# Substitutions in a nanobody against a Sel1 repeat protein

The target, a Sel1 repeat family protein from Akkermansiaceae (possibly one domain of it): MKDDSETEYELGAKAFREGRAGEGAEHLRRAAFAGHAEAQNQLARIYFAQTRSRDDIGRLEAAAQSGDHVAMFVLAMCFIDGKLIDKDTDKAMTVLQHAAKRGNLMAASMLRGTQAS

The starting binder, a 124-residue nanobody: DVQLVESGGGLVHPGGSLRLSCAASGRTFSLFSMGWFRQAPGKDREFVAAILLVTGITYYADSVQGRFTISRDNDKNSVYLQMNSLKPEDTAVYYCAAPSLYGNLDRSEDYAYWGRGTQVTVSS

Modelled complex:
């Protein structure tokens, strides 16, 4: 029996295959916020693809502020790479801690990696 | 820790203007937004305005929309509240505040850091 997050992920995948990107993204967000690991990864890739300029950072910041932990993760990566906003690893680590606390699995994995160093 | 210090309060006539300032110091890298709350005598503290510090996106309570403008100067770790067209109802102690990264910008319970407040009195 599939849980709700797997069902939402599959509905999102179907919508994307059928060319309904808006509907697909909606389902993907629901799956990601329910803890679905691949949904989180895929949503992050979509957010990265949409973040091409400093103006795009505003959308990430607003989403992160509203609790979107995948947007928090992507924003943290922008602080780390320093291409669109000034590099700031202290801010990045703070955002990653918040994202992990909210259930972001990529943020949790990165924080474990920095402890191992 | 972060410390917040407000200034700029005072007495003005209805229709007048004031500009409040808030300077942040200490571990300011932990701040991603800052805002203003106000508290009139006998009332609960209420949200006024907030600003996101990376890009400057702003939020306002309905009662001040169009009259108040929040802005920031990241080099000085400061935010400002320009208050125009002031009304007697705007009389309150105004508090600068900064929330944790998580939470609603209009809920005082989600704010971790608070200034001591500055009095604004609008009276004929």
């Amino acid at each position: 029996m599939k849980d709700d997050s797997e069902t939402e992920y599959e509905l999102g995948a179907k919508a994307f295959r059928e060319g309904r990107a808006g509907e697909g993204a909606e389902h993907l967000r629901r799956a990601a916020f329910a803890g679905h690991a691949e949904a989180q990864n895929q949503l992050a890739r979509i957010y990265f693809a949409q973040t091409r300029s400093r103006d795009d950072i505003g959308r990430l910041e607003a989403a992160a502020q509203s609790g979107d932990h995948v947007a928090m993760f992507v924003l943290a990566m922008c602080f780390i790479d320093g291409k669109l906003i000034d590099k700031d690893t202290d801010k990045a680590m703070t955002v990653l801690q918040h994202a992990a606390k909210r259930g972001n699995l990529m943020a949790a994995s990165m924080l474990r990696g920095t402890q191992a160093s | 820790d972060v410390q917040l210090v407000e200034s700029g309060g005072g007495l003005v006539h209805p229709g007048g203007s004031l500009r409040l300032s808030c300077a942040a110091s200490g571990r300011t890298f932990s701040l991603f937004s800052m805002g203003w709350f106000r508290q009139a005598p006998g009332k609960d503290r209420e949200f006024v305005a907030a600003i996101l510090l990376v890009t400057g996106i702003t939020y306002y309570a309905d009662s001040v929309q169009g009259r108040f403008t929040i802005s920031r100067d990241n080099d000085k770790n400061s935010v400002y509240l320009q208050m125009n067209s002031l009304k007697p109802e705007d009389t309150a102690v105004y508090y600068c505040a900064a929330p944790s990264l998580y939470g609603n910008l209009d809920r005082s319970e989600d704010y971790a850091y608070w200034g001591r407040g500055t009095q604004v009195t609008v009276s004929s």

The site is mostly helical. It includes the target's Ile57, Gly58, Glu61 and Gln65 along one stretch, Met72 and Phe79 along another, and Lys91, Thr94, Val95 and His98 along a third. The nanobody reaches it with all three binding loops, CDR1, CDR2 and CDR3. Residues are numbered sequentially along each chain, not by an antibody scheme.

Every structure and every effect on binding here is computed, not measured.

## Serine 30 to glycine, isoleucine 57 to threonine

What happens when the binder's serine 30 becomes glycine and its isoleucine 57 becomes threonine? The variant ranks far worse than the starting design, which remains the running best. Ser30 in CDR1 has no stable contact, while Ile57 in CDR2 rests against the target's Gly58. The variant cannot be placed reliably. Glycine may loosen its loop and threonine offers less nonpolar surface, but this step cannot separate the two.

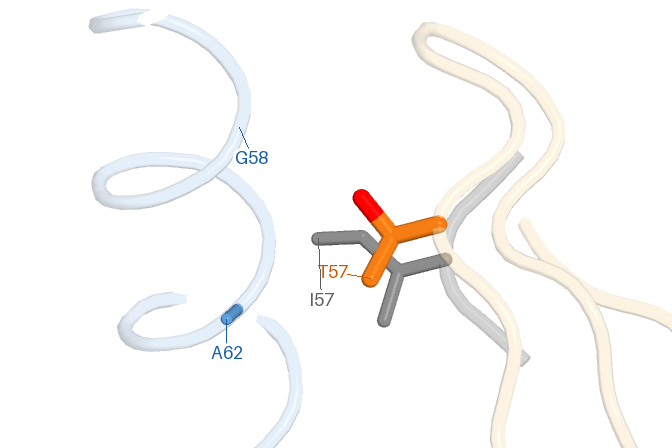
Binder isoleucine 57 to threonine near target Gly58 and Ala62, with the old side chain gray, the new one orange and target residues blue. Here and below, any dashes link polar atoms that lie close in one sampled model; the description keeps to bonds found in a majority of the models.

## Tyrosine 59 to glutamate, leucine 101 to alanine

How does the binder fare with tyrosine 59 to glutamate and leucine 101 to alanine? It scores below the running best, and both are dropped. Tyr59 in CDR2 only grazes the target's Ala62, and Leu101 in CDR3 lies against the target's His98. The new pose is uncertain, so lost packing at position 101 and added charge at position 59 both remain possible causes.

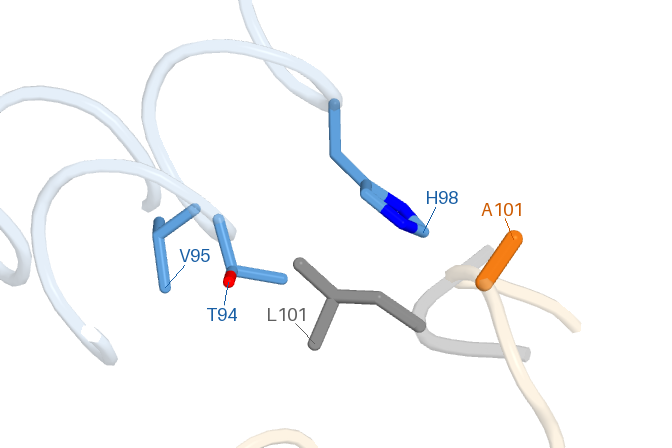
Binder leucine 101 to alanine, overlaid on the earlier pose, with target Thr94, Val95 and His98.

## Valine 54 to isoleucine

What does valine 54 to isoleucine do in CDR2? It ranks better and becomes the running best. Val54 packs against the target's Glu61 and makes a backbone hydrogen bond to it. Isoleucine keeps both contacts and also reaches the target's Leu75 and Phe79. Its extra carbon probably fills nonpolar space while preserving valine's branched shape. The gain comes even though the binder's Phe29 loses a backbone hydrogen bond to the target's Lys91.

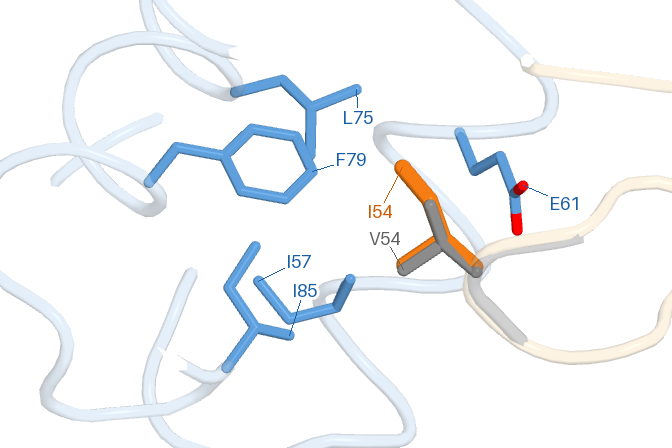
Binder valine 54 to isoleucine among target Ile57, Glu61, Leu75, Phe79 and Ile85.

## Leucine 52 to lysine, threonine 55 to arginine

What comes of leucine 52 to lysine with threonine 55 to arginine, both in CDR2? The pair scores far below the running best and is discarded. Leu52 sits against the target's Glu61 and Gln65. Thr55 touches the target's Ile57 and Gly58 and hydrogen-bonds to Glu61, both by side chain and through the backbone. Positive charges might seem natural partners for a glutamate, yet no dependable pose emerges. Long side chains may not fit where compact ones lie so close to the helix.

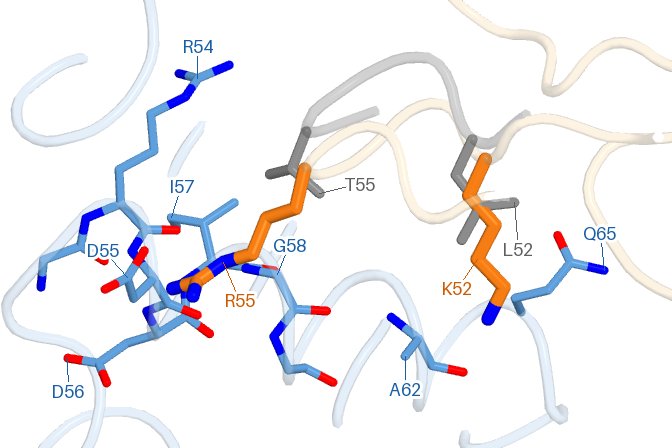
Binder leucine 52 to lysine and threonine 55 to arginine, overlaid on the earlier pose, with target residues including Arg54, Ile57, Gly58, Ala62 and Gln65.

## Phenylalanine 32 to tyrosine, leucine 101 to tyrosine

Where does the binder rank with both phenylalanine 32 and leucine 101 changed to tyrosine? It ranks worse, so the running best stands. Phe32 in CDR1 nestles among the target's Phe79, Lys91, Thr94 and Val95, whereas tyrosine keeps only the last two. Tyr101 still meets the target's His98, and the binder's Phe29 and Leu31 gain backbone hydrogen bonds to Lys91. The hydroxyl at position 32 may suit its largely nonpolar surroundings poorly, though neither substitution is tested alone.

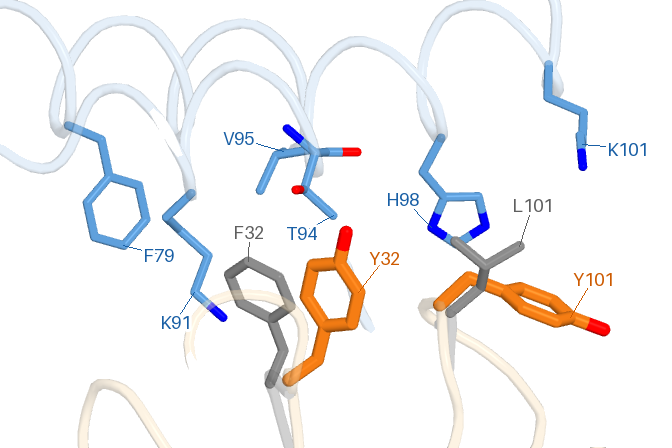
Binder phenylalanine 32 and leucine 101, each changed to tyrosine, with target Phe79, Lys91, Thr94, Val95, His98 and Lys101.

## Leucine 52 to phenylalanine

And leucine 52 to phenylalanine, by itself? This substitution scores far below the running best and is set aside. Leucine's packing against the target's Glu61 and Gln65 gives way to an uncertain pose. Both side chains are hydrophobic, which suggests that size or shape matters here.

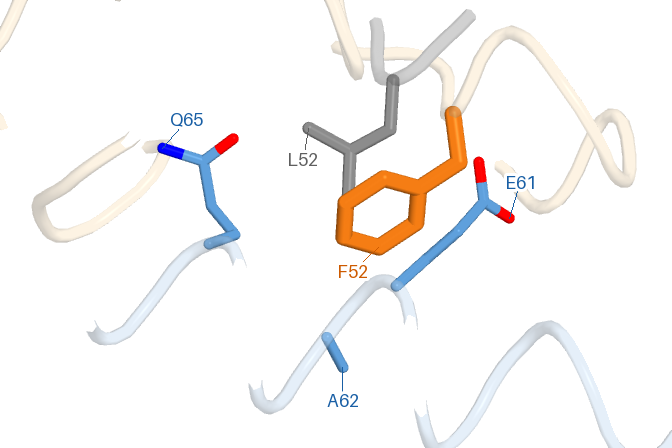
Binder leucine 52 to phenylalanine beside target Glu61, Ala62 and Gln65.

## Glycine 103 to aspartate

What is the effect of glycine 103 to aspartate in CDR3? The design ranks far worse, and glycine stays. The backbone hydrogen bond to the target's Gln65 survives, and the binder's Leu31 gains one to the target's Lys91, so the contacts do not explain the drop. The loop may need glycine's backbone freedom, or the charge may be costly to shield from water.

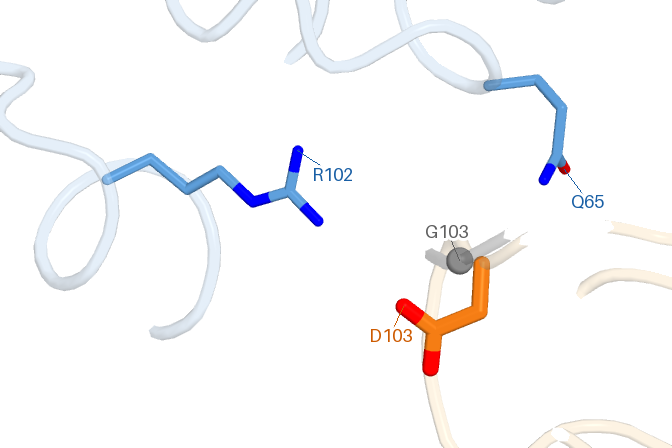
Binder glycine 103 to aspartate near target Gln65 and Arg102.

## Leucine 52 to isoleucine

How does leucine 52 to isoleucine compare? It scores far below the running best and is not kept. Where leucine fits against the target's Glu61 and Gln65, its isomer yields no trustworthy placement. The two have the same size, but isoleucine branches closer to the backbone, so this position seems sensitive to exact shape.

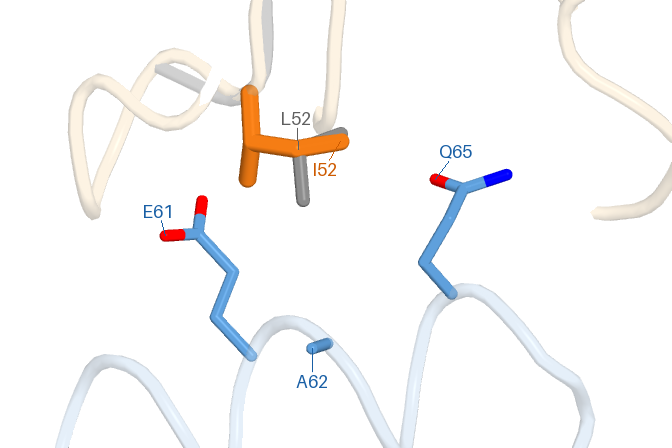
Binder leucine 52 to isoleucine, overlaid on the earlier pose, with target Glu61, Ala62 and Gln65.

## Isoleucine 54 to valine, glycine 56 to arginine

What if CDR2 takes isoleucine 54 to valine along with glycine 56 to arginine? The result ranks far worse, and neither is adopted. Ile54 contacts the target's Glu61, Leu75 and Phe79, while Gly56 only brushes Glu61. The variant has no clear pose. Valine gives a defined interface in the starting design, which casts suspicion on the bulky arginine, although its share is not isolated.

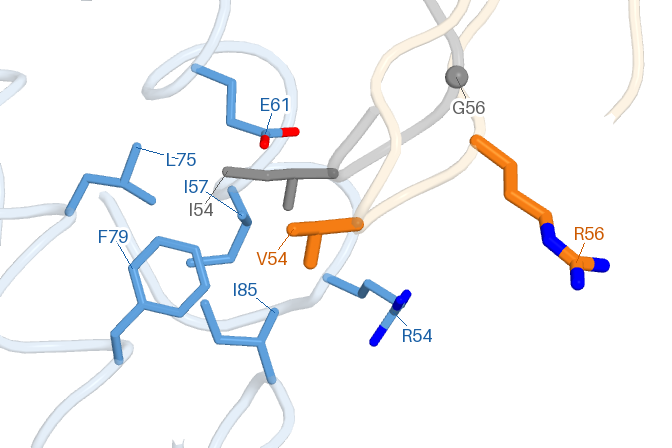
Binder isoleucine 54 to valine and glycine 56 to arginine, with target Arg54, Ile57, Glu61, Leu75, Phe79 and Ile85.

## Phenylalanine 29 to serine, serine 100 to glutamate

What follows from phenylalanine 29 to serine with serine 100 to glutamate? The variant scores above the running best and takes its place, carrying both substitutions forward. In CDR1, Phe29's packing against the target's Asp90 gives way to a backbone hydrogen bond between Ser29 and the target's Lys91. Position 100 in CDR3 has no lasting contact before or after.

Elsewhere, the binder's Leu31 gains a backbone hydrogen bond to Lys91, and its Leu101 gains one to the target's His98, plus packing against Thr94. The loops may settle more closely onto this helix, but neither substitution can be credited alone.

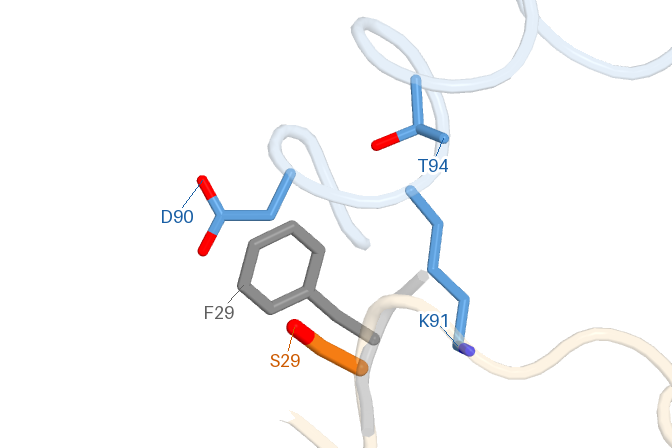
Binder phenylalanine 29 to serine near target Asp90, Lys91 and Thr94.

## Leucine 101 to arginine

How does leucine 101 to arginine turn out? It ranks far worse than the new running best, so leucine is retained. Leu101 now packs against the target's Thr94 and His98, with a backbone hydrogen bond to the latter. With arginine, the complex cannot be modelled confidently. Taken with the paired alanine and tyrosine steps, this suggests a preference for a medium-sized nonpolar side chain.

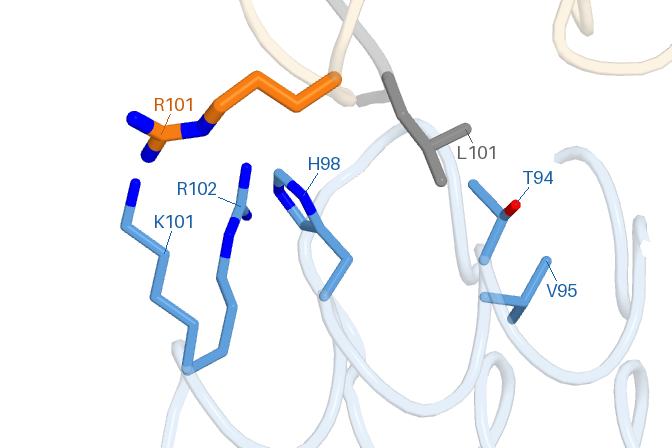
Binder leucine 101 to arginine, overlaid on the earlier pose, with target Thr94, Val95, His98, Lys101 and Arg102.

## Isoleucine 57 to arginine

What about the binder's isoleucine 57 to arginine? It scores far below the running best and goes no further. Arginine touches the target's Ala62 instead of Gly58, and in another loop the binder's Leu101 loses its Thr94 packing and its hydrogen bond to His98. Isoleucine may cover the flat surface at Gly58 better than either arginine or threonine, helping to seat the whole binder.

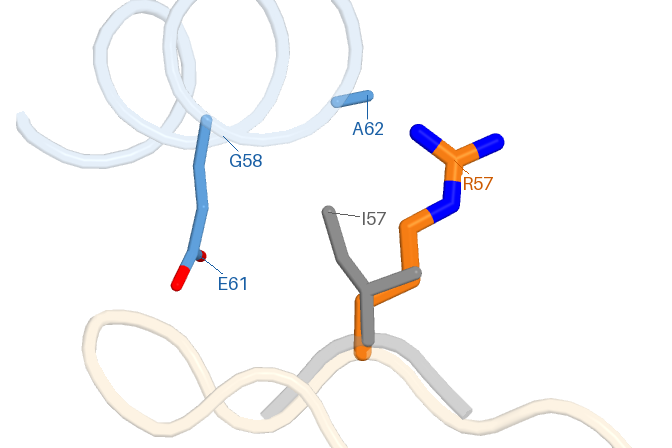
Binder isoleucine 57 to arginine near target Gly58, Glu61 and Ala62.

## Phenylalanine 32 to tyrosine, leucine 52 to tyrosine

What results when phenylalanine 32 and leucine 52 both become tyrosine? This step ranks far worse and leaves the running best unchanged. It alters Phe32's seat among the target's Phe79, Lys91, Thr94 and Val95, and Leu52's against Glu61 and Gln65. No reliable pose is found. The earlier phenylalanine result makes a ring at position 52 a plausible cause, though Tyr32 may contribute.

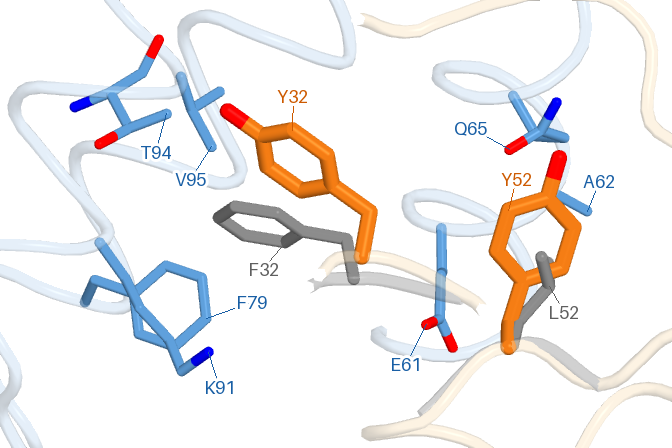
Binder phenylalanine 32 and leucine 52, each changed to tyrosine and overlaid on the earlier pose, with target Glu61, Gln65, Phe79, Lys91, Thr94 and Val95.

## Serine 29 to proline, leucine 52 to tyrosine

How does serine 29 to proline do alongside leucine 52 to tyrosine? Together they score far below the running best, and both are left behind. Ser29's backbone hydrogen bond to the target's Lys91 and Leu52's packing against Glu61 and Gln65 give way to an unresolved pose. Proline restricts the backbone and lacks an amide hydrogen, while tyrosine may crowd the helix. Either could be responsible.

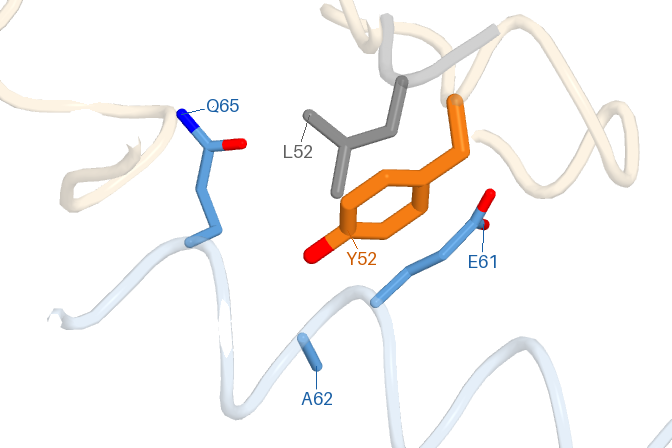
Binder leucine 52 to tyrosine beside target Glu61, Ala62 and Gln65.

## Leucine 52 to isoleucine, leucine 53 to glutamine

Where does leucine 52 to isoleucine land when paired with leucine 53 to glutamine? The pair ranks far worse and is not carried forward. Leu53 in CDR2 has only marginal contact with the target's Glu61, whereas Leu52 packs against Glu61 and Gln65. The placement is again uncertain. Ile52 alone has the same effect in an earlier step, so little can be learned about glutamine.

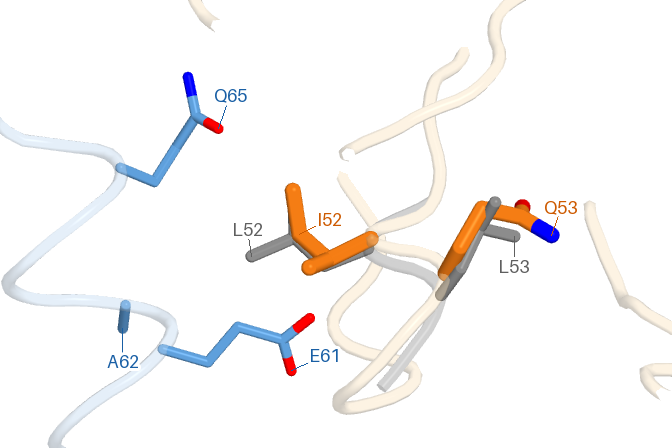
Binder leucine 52 to isoleucine and leucine 53 to glutamine, overlaid on the earlier pose, with target Glu61, Ala62 and Gln65.

## The resulting design

The overall best combines valine 54 to isoleucine, phenylalanine 29 to serine and serine 100 to glutamate. It ranks far better than the start, and its interface is predicted with confidence.

Its sequence: DVQLVESGGGLVHPGGSLRLSCAASGRTSSLFSMGWFRQAPGKDREFVAAILLITGITYYADSVQGRFTISRDNDKNSVYLQMNSLKPEDTAVYYCAAPELYGNLDRSEDYAYWGRGTQVTVSS

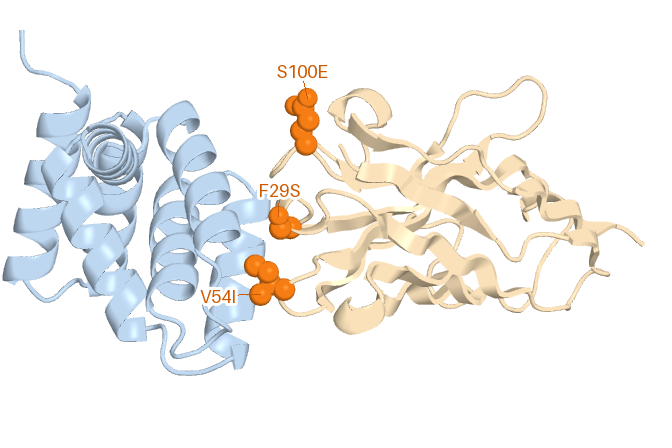
The whole final complex, with the target pale blue, the binder pale orange and side chains that differ from the start as orange spheres.

## What does this target want from a binder?

The predictions favor closely fitted nonpolar side chains backed by backbone hydrogen bonds. In CDR1, that means Phe32 against the target's Phe79, Lys91, Thr94 and Val95, with Ser29 and Leu31 bonding to Lys91.

In CDR2, they favor Leu52 against the target's Glu61 and Gln65, and Ile54 reaching Leu75 and Phe79. A small, polar Thr55 hydrogen-bonds to Glu61, and the binder's Ile57 covers Gly58.

In CDR3, they favor Leu101 against the target's Thr94 and His98, and glycine at 103 beside Gln65. The binder's Tyr102 spans the target's Ala64, Gln65, Met72 and His98, and its Leu105 meets Gln65, though neither is varied. Also untested is the binder's framework Arg72, which lies near the like-charged target Arg54.

The predictions disfavor every replacement tried for Leu52, arginine at binder positions 57 and 101, and aspartate at 103. Paired steps add weaker warnings against tyrosine at 32, proline at 29 and arginine at 55 or 56. Despite the target's Glu61, every variant that adds positive charge to CDR2 ranks far worse, so fit appears to count for more here than opposite charge.